Mutations in an antibody Fv against a clostridial DUF1659 protein

The target is a DUF1659 domain-containing protein from Clostridium, or possibly one domain of it. The site consists of a helical surface, a short stretch of strand and the loop that follows the strand.

Target sequence: MAVNNVKTSKAINLICKVGVDNDGKDILKSQRFSKIKVSATDEELYELATEVDNLLAGEMKQVVKEEKGYLLG

Starting Fv sequence: VH: QITLKESGPTLVKPTQTLTLTCTFSGFGSAILVIFISWIRQPPGKALEWLALILNEEVKYNNPSLKSRLTVTKDTSKNQVVLTMTNMDPVDTATYYCARLNARLGFDYWGQGTLVTVSS VL: DIQMTQSPSSLSTSVGDRVTITCRASQGISNKLAWYQQKPGKAPKLLIYEASSLQSGVASRFSGSGSGTDFTFTISSLQPEDVATYFCQQQYNAYATFGQGTKLEIK

Here is the predicted structure of the unmutated complex.
Amino acid sequence: MAVNNVKTSKAINLICKVGVDNDGKDILKSQRFSKIKVSATDEELYELATEVDNLLAGEMKQVVKEEKGYLLG
Amino acid sequence: QITLKESGPTLVKPTQTLTLTCTFSGFGSAILVIFISWIRQPPGKALEWLALILNEEVKYNNPSLKSRLTVTKDTSKNQVVLTMTNMDPVDTATYYCARLNARLGFDYWGQGTLVTVSS
Amino acid sequence: DIQMTQSPSSLSTSVGDRVTITCRASQGISNKLAWYQQKPGKAPKLLIYEASSLQSGVASRFSGSGSGTDFTFTISSLQPEDVATYFCQQQYNAYATFGQGTKLEIK
């Protein structure tokens, strides 16, 4: 019996450098975008991350993709 | 080609709530990066930025007006909706929706809709 | 928030003249500044982005310069169709702010 992965949502988490503290350490800020349609491609998700990074005057350090789904047997 | 069009009432009485709809089209595969702002301009005066919506989770409102403003986005209908409560004659302005591009700025604008607030 | 101060508020000059409009930000905004032209009864039109880059389809007589807090918009030789109000706008953060505008007329 094959198991089907029924995806329900996608999300991304942007981790950006937004400054440097008094000790010279990077100040990082995380911004999550959830409830993205499951049909969104990795290219579309990365474009969203890039546009948001540009708007927020940050240095994008990491883009994390999250997927949620349930398994049916 | 991306196009934007504002729709809604042109006359509102003081204290009423204004609801304006921005309908956008021509985005092709770029739907996730259609970021919409509302901007108003009183007759003969400067542009005033009101709000920006990236998606339903990430929104920015002008701090001087934020308790009066609600913005929602429905990508299935290609619409962004502005709701502005407790309208006053000083809120009489042309209201624009505009697409924000992170590099370019507001590169696409609707033609605007004049909203007059009077009794 | 970032305030944009634009000057002059109005300007009347002759066809062929060089026009200069300035915009000052209340804090450094790198090159994140755009210039718009607005003709009566019309929506604004983007002319310059990133302080000095010319938007596609915009005549080469328009130019911009500056970085940090002080920015300049120039029309090298004024044409009759350039009668409009010009606005600067900062794009350094998500809370866009506009200059108050410069109304340009031909005497």

Numbering runs sequentially along each chain and follows no antibody scheme. On the target, the strand carries Gln31 to Phe33, the loop includes Ser34 to Lys37 and Ala40, and the helical surface extends from Glu44 to Leu56. All the structures and effects on binding described here come from prediction, and none from an experiment.

We begin with heavy-chain F35I. The original phenylalanine, in CDR-H1, lies against target Leu48, Glu51 and Val52. The model suggests that F35I leaves affinity lower than before. The mutant cannot be placed reliably, so there are no new contacts to read, but isoleucine probably covers less of the helix than the broad ring does. The starting design remains the parent sequence, which is replaced only when a mutant outranks it.

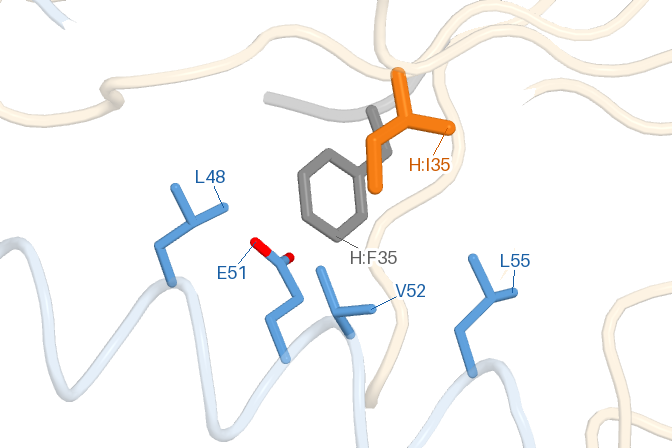
Heavy-chain F35I, with the old side chain in gray, the new one in orange, and target Leu48, Glu51, Val52 and Leu55 in blue. In every panel, a dashed line is a polar contact in that particular model; the text counts only contacts that most of the models share.

Heavy-chain L32V shortens a CDR-H1 residue that touches target Ile36 and Glu44. Seemingly, its predicted affinity is about the same as the parent's, and leucine stays. Valine keeps both contacts and adds target Lys37 and Ala40. Elsewhere a salt bridge to target Arg32 appears while some contacts with target Glu47 and Glu51 go, so gains and losses may cancel.

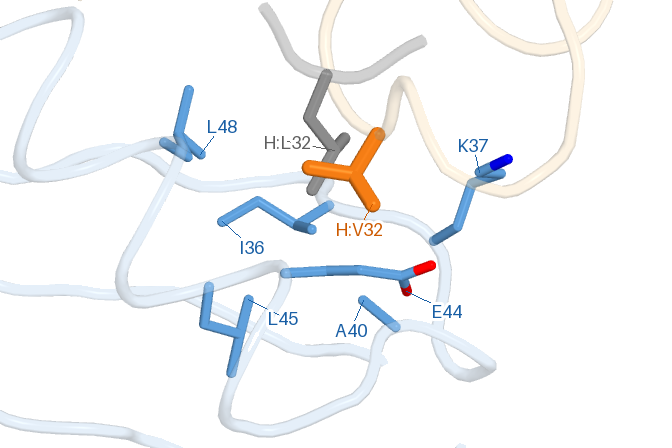
Heavy-chain L32V beside target Ile36, Lys37, Ala40 and Glu44.

Heavy-chain S29K/V33N changes a serine that grazes target Glu44 and a valine resting on target Glu47, Leu48 and Glu51. This mutant is expected to bind less avidly than the parent sequence. No convincing complex emerges. A polar amide may be unwelcome beside target Leu48, though the lysine could share the blame.

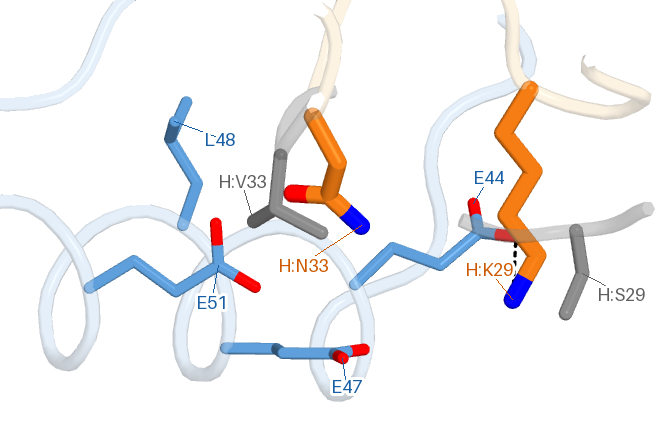
Heavy-chain S29K/V33N with target Glu44, Glu47, Leu48 and Glu51.

In heavy-chain N101H/light-chain N93L, the original asparagines only brush target Glu51 and Leu55, respectively. By the prediction, the mutant probably binds about equally well, and it is not kept. The histidine stays marginal and the leucine finds no consistent partner, so both positions look peripheral. The backbone of heavy-chain Ala102 loses its hydrogen bond to target Glu51 at no evident net cost.

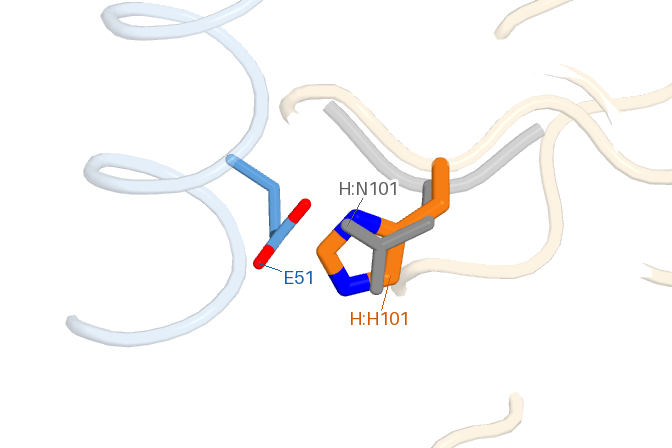
Heavy-chain N101H near target Glu51.

Heavy-chain Y60F removes the hydroxyl from a CDR-H2 tyrosine that scarcely reaches target Leu56. With Y60F introduced, the computed verdict for binding is improvement, and this becomes the parent sequence. The ring now sits on target Leu56, plausibly because it can approach a hydrophobic surface without burying a hydroxyl. CDR-H1 also adjusts, giving up some helix contacts for packing on target Lys37 and Ala40 and a hydrogen bond from the heavy-chain Ser29 backbone to target Lys37.

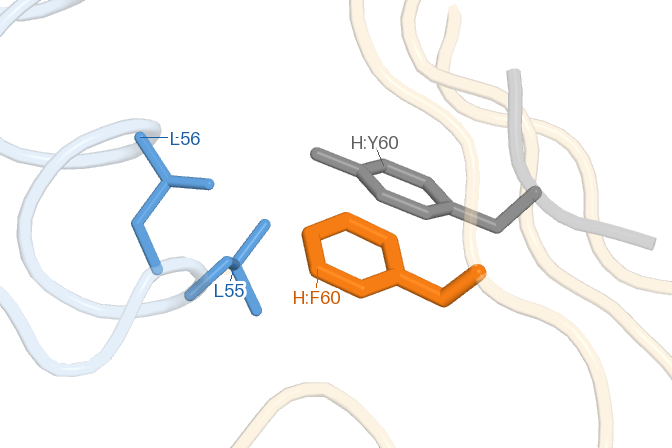
Heavy-chain Y60F with target Leu55 and Leu56.

Light-chain A94Y replaces a CDR-L3 alanine that lies against target Leu55. The model suggests that this lowers affinity. The tyrosine meets target Leu56 instead, and the CDR-H1 adjustment seen with heavy-chain Y60F is reversed. I suspect the large ring does not fit the alanine's space and shifts how the Fv sits.

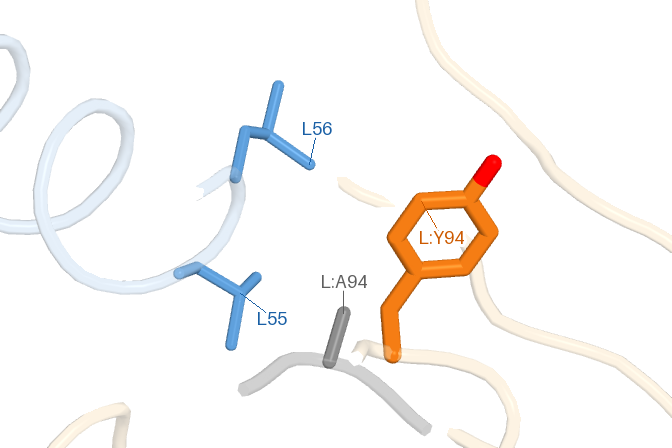
Light-chain A94Y with target Leu55 and Leu56.

Heavy-chain F35M/L100Y alters two residues that converge on target Leu55, with the phenylalanine also covering target Leu48. Predicted affinity appears far lower than the parent's, and the binding position becomes uncertain. Removing one ring and adding another may spoil the fit around the helix, but the two effects cannot be separated.

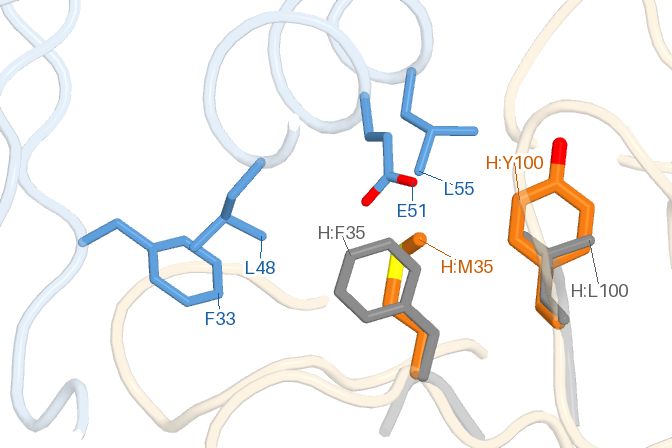
Heavy-chain F35M/L100Y, laid onto the parent's pose, with target Phe33, Leu48, Glu51 and Leu55.

Heavy-chain L54R/F60Y changes the CDR-H2 leucine touching target Phe33, Val52 and Leu55, and returns the hydroxyl to the ring on target Leu56. In the model, this mutant should bind far less avidly than the parent sequence. It has no dependable docking. The reversion undoes a favorable change, and the arginine probably adds a penalty by bringing charge among three hydrophobic side chains.

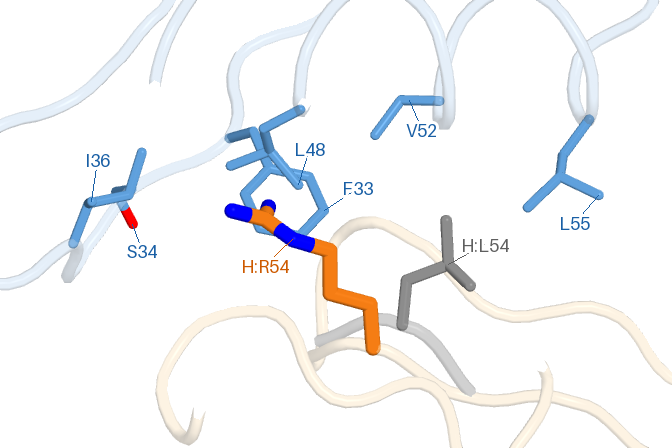
Heavy-chain L54R, laid onto the parent's pose, near target Phe33, Val52 and Leu55.

Heavy-chain F35R/light-chain Y92H replaces the ring on target Leu48 and Leu55, along with a CDR-L3 tyrosine that skims target Asn54. The mutant is predicted to bind much worse. Its contacts cannot be assigned with confidence. Arginine against two leucines is the likelier culprit, although neither mutation is tested alone.

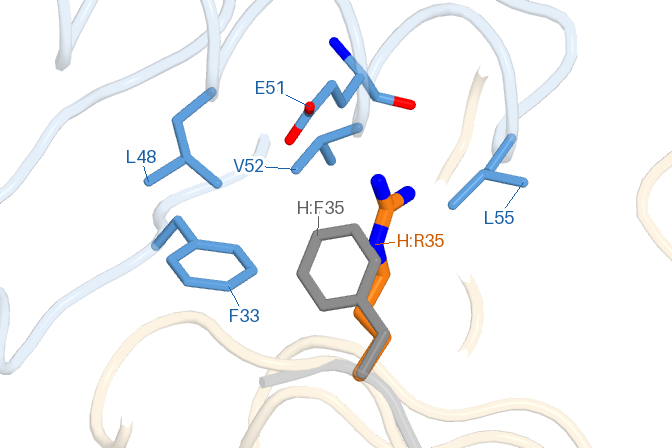
Heavy-chain F35R, laid onto the parent's pose, near target Leu48, Glu51, Val52 and Leu55.

Heavy-chain L32G/V58T removes a side chain touching target Lys37, Ala40, Glu44, Leu45 and Leu48, and puts a hydroxyl where valine meets target Gln31 and Phe33. With both introduced, the predicted verdict is impairment. Glycine hardly touches the target, but heavy-chain Ile31 steps in, reaching target Ala40 and Glu44 and pairing backbones with target Lys37. The threonine hydrogen-bonds to target Gln31 but leaves target Phe33. Since CDR-H1 partly compensates, that lost hydrophobic contact may be the greater cost.

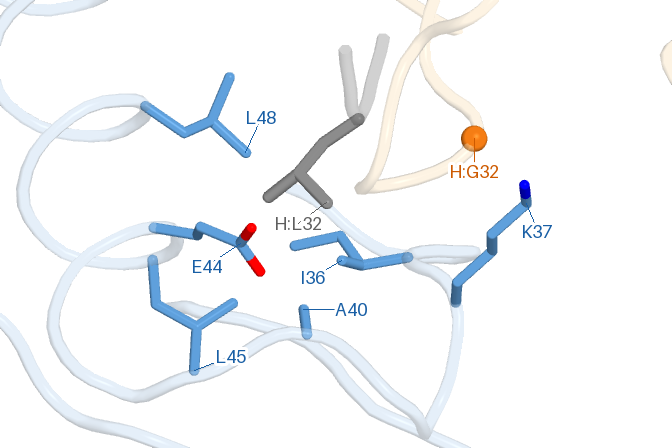
Heavy-chain L32G with target Lys37, Ala40, Glu44, Leu45 and Leu48.

Heavy-chain I31T/light-chain Y92R changes an isoleucine with no consistent contact in the parent and the tyrosine at the edge of target Asn54. The model suggests that the pair raises affinity, and both join the parent sequence. Neither new residue touches the target more than its predecessor, although heavy-chain Leu52 now reaches target Leu55. The contacts do not really explain the gain.

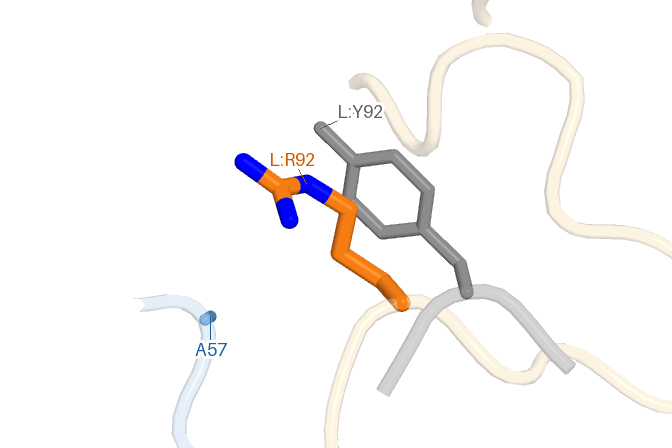
Light-chain Y92R near target Ala57.

Heavy-chain E57L/light-chain A94V involves both ends of the site. The CDR-H2 glutamate forms a salt bridge with target Arg32, lies along target Phe33 and hydrogen-bonds to both the backbone and side chain of target Ser34. The alanine rests on target Leu55, with a hydrogen bond between their backbones. Computed affinity is seemingly far below the parent's, and no trustworthy complex results. Leucine cannot make the carboxylate's polar bonds, and valine may also crowd the helix.

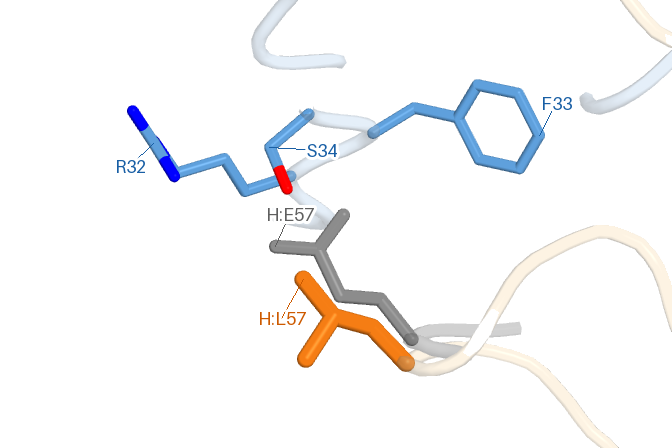
Heavy-chain E57L with target Arg32, Phe33 and Ser34.

Heavy-chain S29Q/A102R changes the serine whose backbone bonds to target Lys37 and a CDR-H3 alanine on target Glu51. This mutant is expected to bind much as the parent sequence does, and it is set aside. Glutamine keeps the bond, which needs no particular side chain. Arginine touches target Glu51 and Leu55 but makes no salt bridge, perhaps explaining why its charge brings no apparent benefit.

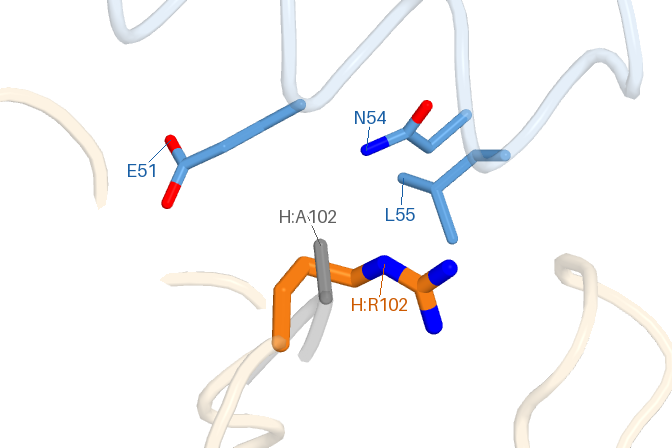
Heavy-chain A102R with target Glu51, Asn54 and Leu55.

Light-chain A94M lengthens the alanine that packs and hydrogen-bonds at target Leu55. Going by the model, it probably binds much worse. Methionine keeps both interactions and adds target Leu56, yet heavy-chain Leu52 comes off target Leu55 and heavy-chain Glu57 off target Phe33. As with tyrosine, bulk here seems to disturb the heavy chain's seating, though the contacts hardly account for so large a drop.

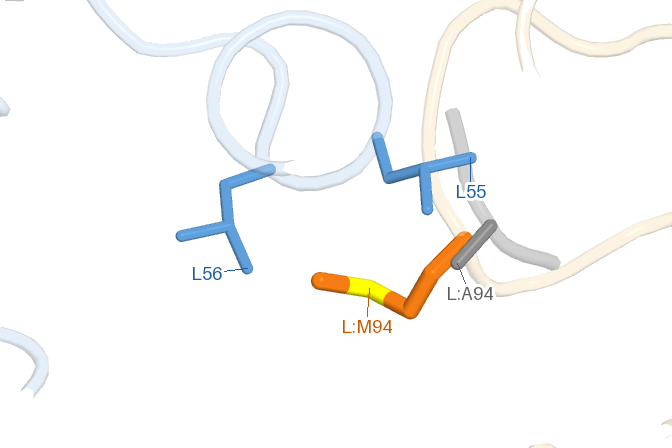
Light-chain A94M with target Leu55 and Leu56.

Heavy-chain L32G/light-chain N93G removes a leucine now touching target Ile36, Lys37, Ala40, Glu44 and Leu48, and an asparagine that skirts target Asn54, Leu55 and Ala57. With the two glycines introduced, the computed verdict is improvement, and both enter the parent sequence. Neither makes much contact, and heavy-chain Leu52 leaves target Leu55. However, heavy-chain Ala30 settles on target Glu44, while heavy-chain Thr31 meets target Ile36 and pairs backbones with target Lys37. Glycine may free CDR-H1 to lie along the target loop. Similar pairing appeared in heavy-chain L32G/V58T, so the opposite outcomes may reflect the partner mutation or the changed parent.

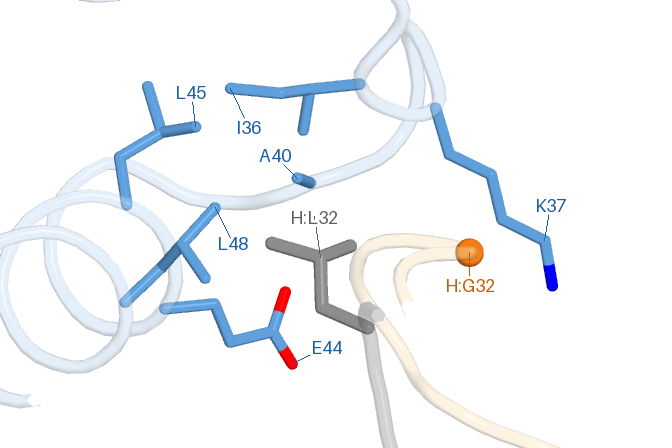
Heavy-chain L32G with target Ile36, Lys37, Ala40, Glu44 and Leu48.

Heavy-chain L54V/V58H alters the leucine spanning target Phe33, Val52 and Leu55 and the valine on target Gln31 and Phe33. The model suggests that this leaves affinity far lower. The new valine reaches only target Phe33. Histidine keeps its position's contacts and bonds to the backbone of target Arg32, but heavy-chain Val33 and Asn55 both lose target Phe33. An extra hydrogen bond apparently does not repay the loosened packing between strand and helix.

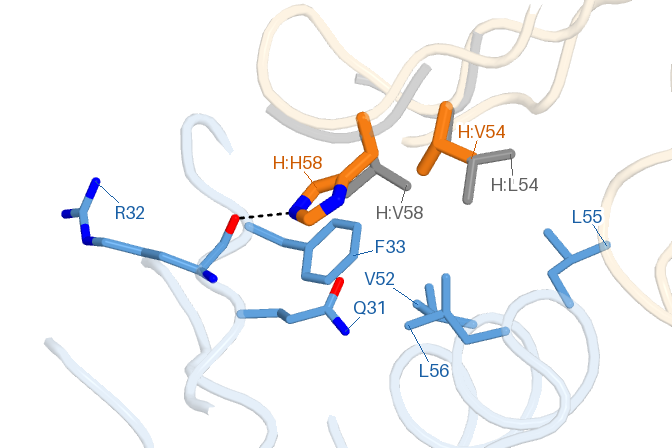
Heavy-chain L54V/V58H with target Gln31, Arg32, Phe33, Val52 and Leu55.

Heavy-chain A30S/E57D changes the alanine on target Glu44 and shortens the glutamate that engages target Arg32, Phe33 and Ser34. Modelled affinity seems lower than the parent's. Serine adds a hydrogen bond to target Glu44, and heavy-chain Glu56 gains a salt bridge to target Lys35. Aspartate keeps the bonds to target Ser34 but loses the salt bridge to target Arg32 and the packing on target Phe33 and Ser34, which suggests that reach matters as well as charge.

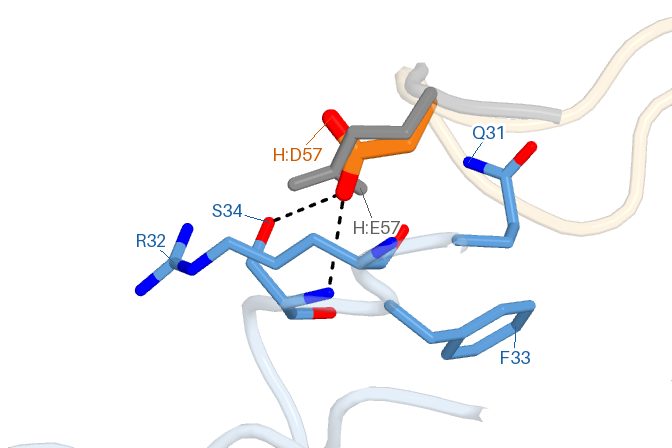
Heavy-chain E57D with target Gln31, Arg32, Phe33 and Ser34.

Heavy-chain V33L enlarges a valine lying between target Phe33 and Leu48. The mutant is expected to bind far less avidly than the parent sequence. Leucine retains only target Leu48, while heavy-chain Phe35 loses target Glu51 and heavy-chain Glu57 no longer packs against target Arg32. The space seems to demand a particular shape as well as a hydrophobic side chain.

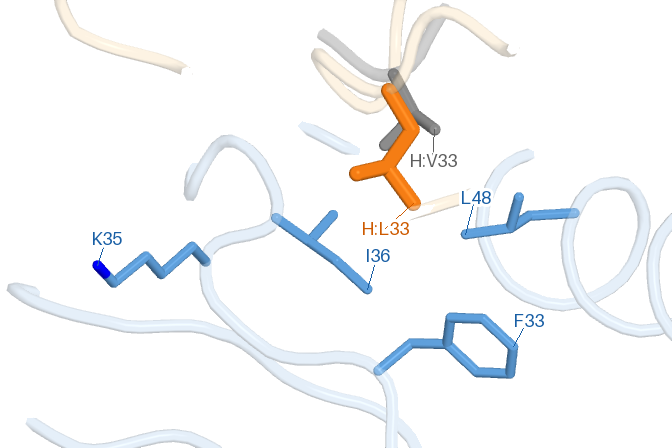
Heavy-chain V33L with target Phe33, Lys35, Ile36 and Leu48.

The best design of the series carries heavy-chain I31T/L32G/Y60F and light-chain Y92R/N93G. It is predicted to bind far better than the start, with moderate confidence in the modelled interface.

Final Fv sequence: VH: QITLKESGPTLVKPTQTLTLTCTFSGFGSATGVIFISWIRQPPGKALEWLALILNEEVKFNNPSLKSRLTVTKDTSKNQVVLTMTNMDPVDTATYYCARLNARLGFDYWGQGTLVTVSS VL: DIQMTQSPSSLSTSVGDRVTITCRASQGISNKLAWYQQKPGKAPKLLIYEASSLQSGVASRFSGSGSGTDFTFTISSLQPEDVATYFCQQQRGAYATFGQGTKLEIK

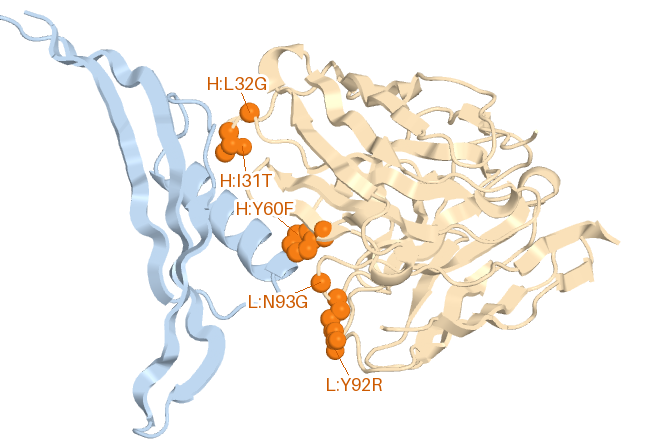
The whole final complex, with the target in pale blue, the Fv in pale orange and the side chains that differ from the start as orange spheres.

The predictions favor a closely fitted hydrophobic surface over target Phe33, Leu48, Val52, Leu55 and Leu56. The heavy chain supplies most of it through compact Val33, aromatic Phe35, Leu54 bridging strand and helix, Val58, Leu100 and Phe60, the last being the only gain traced to a single mutation. Around this patch they favor polar anchors: heavy-chain Glu57, long enough to reach both target Arg32 and Ser34, and a small light-chain Ala94 whose backbone bonds to target Leu55. They also favor a CDR-H1 backbone paired with target Lys37, as seen with heavy-chain Thr31 and Gly32, although each of those arrived with a light-chain mutation that may share the credit.

The predictions argue against charged or polar replacements within the hydrophobic patch, removing the ring at heavy-chain position 35, shortening heavy-chain Leu54 or Glu57, and adding bulk at heavy-chain position 33 or light-chain position 94. The warnings about the ring and the added bulk are the firmest, because they rest on single mutations, while the others are inferred from pairs.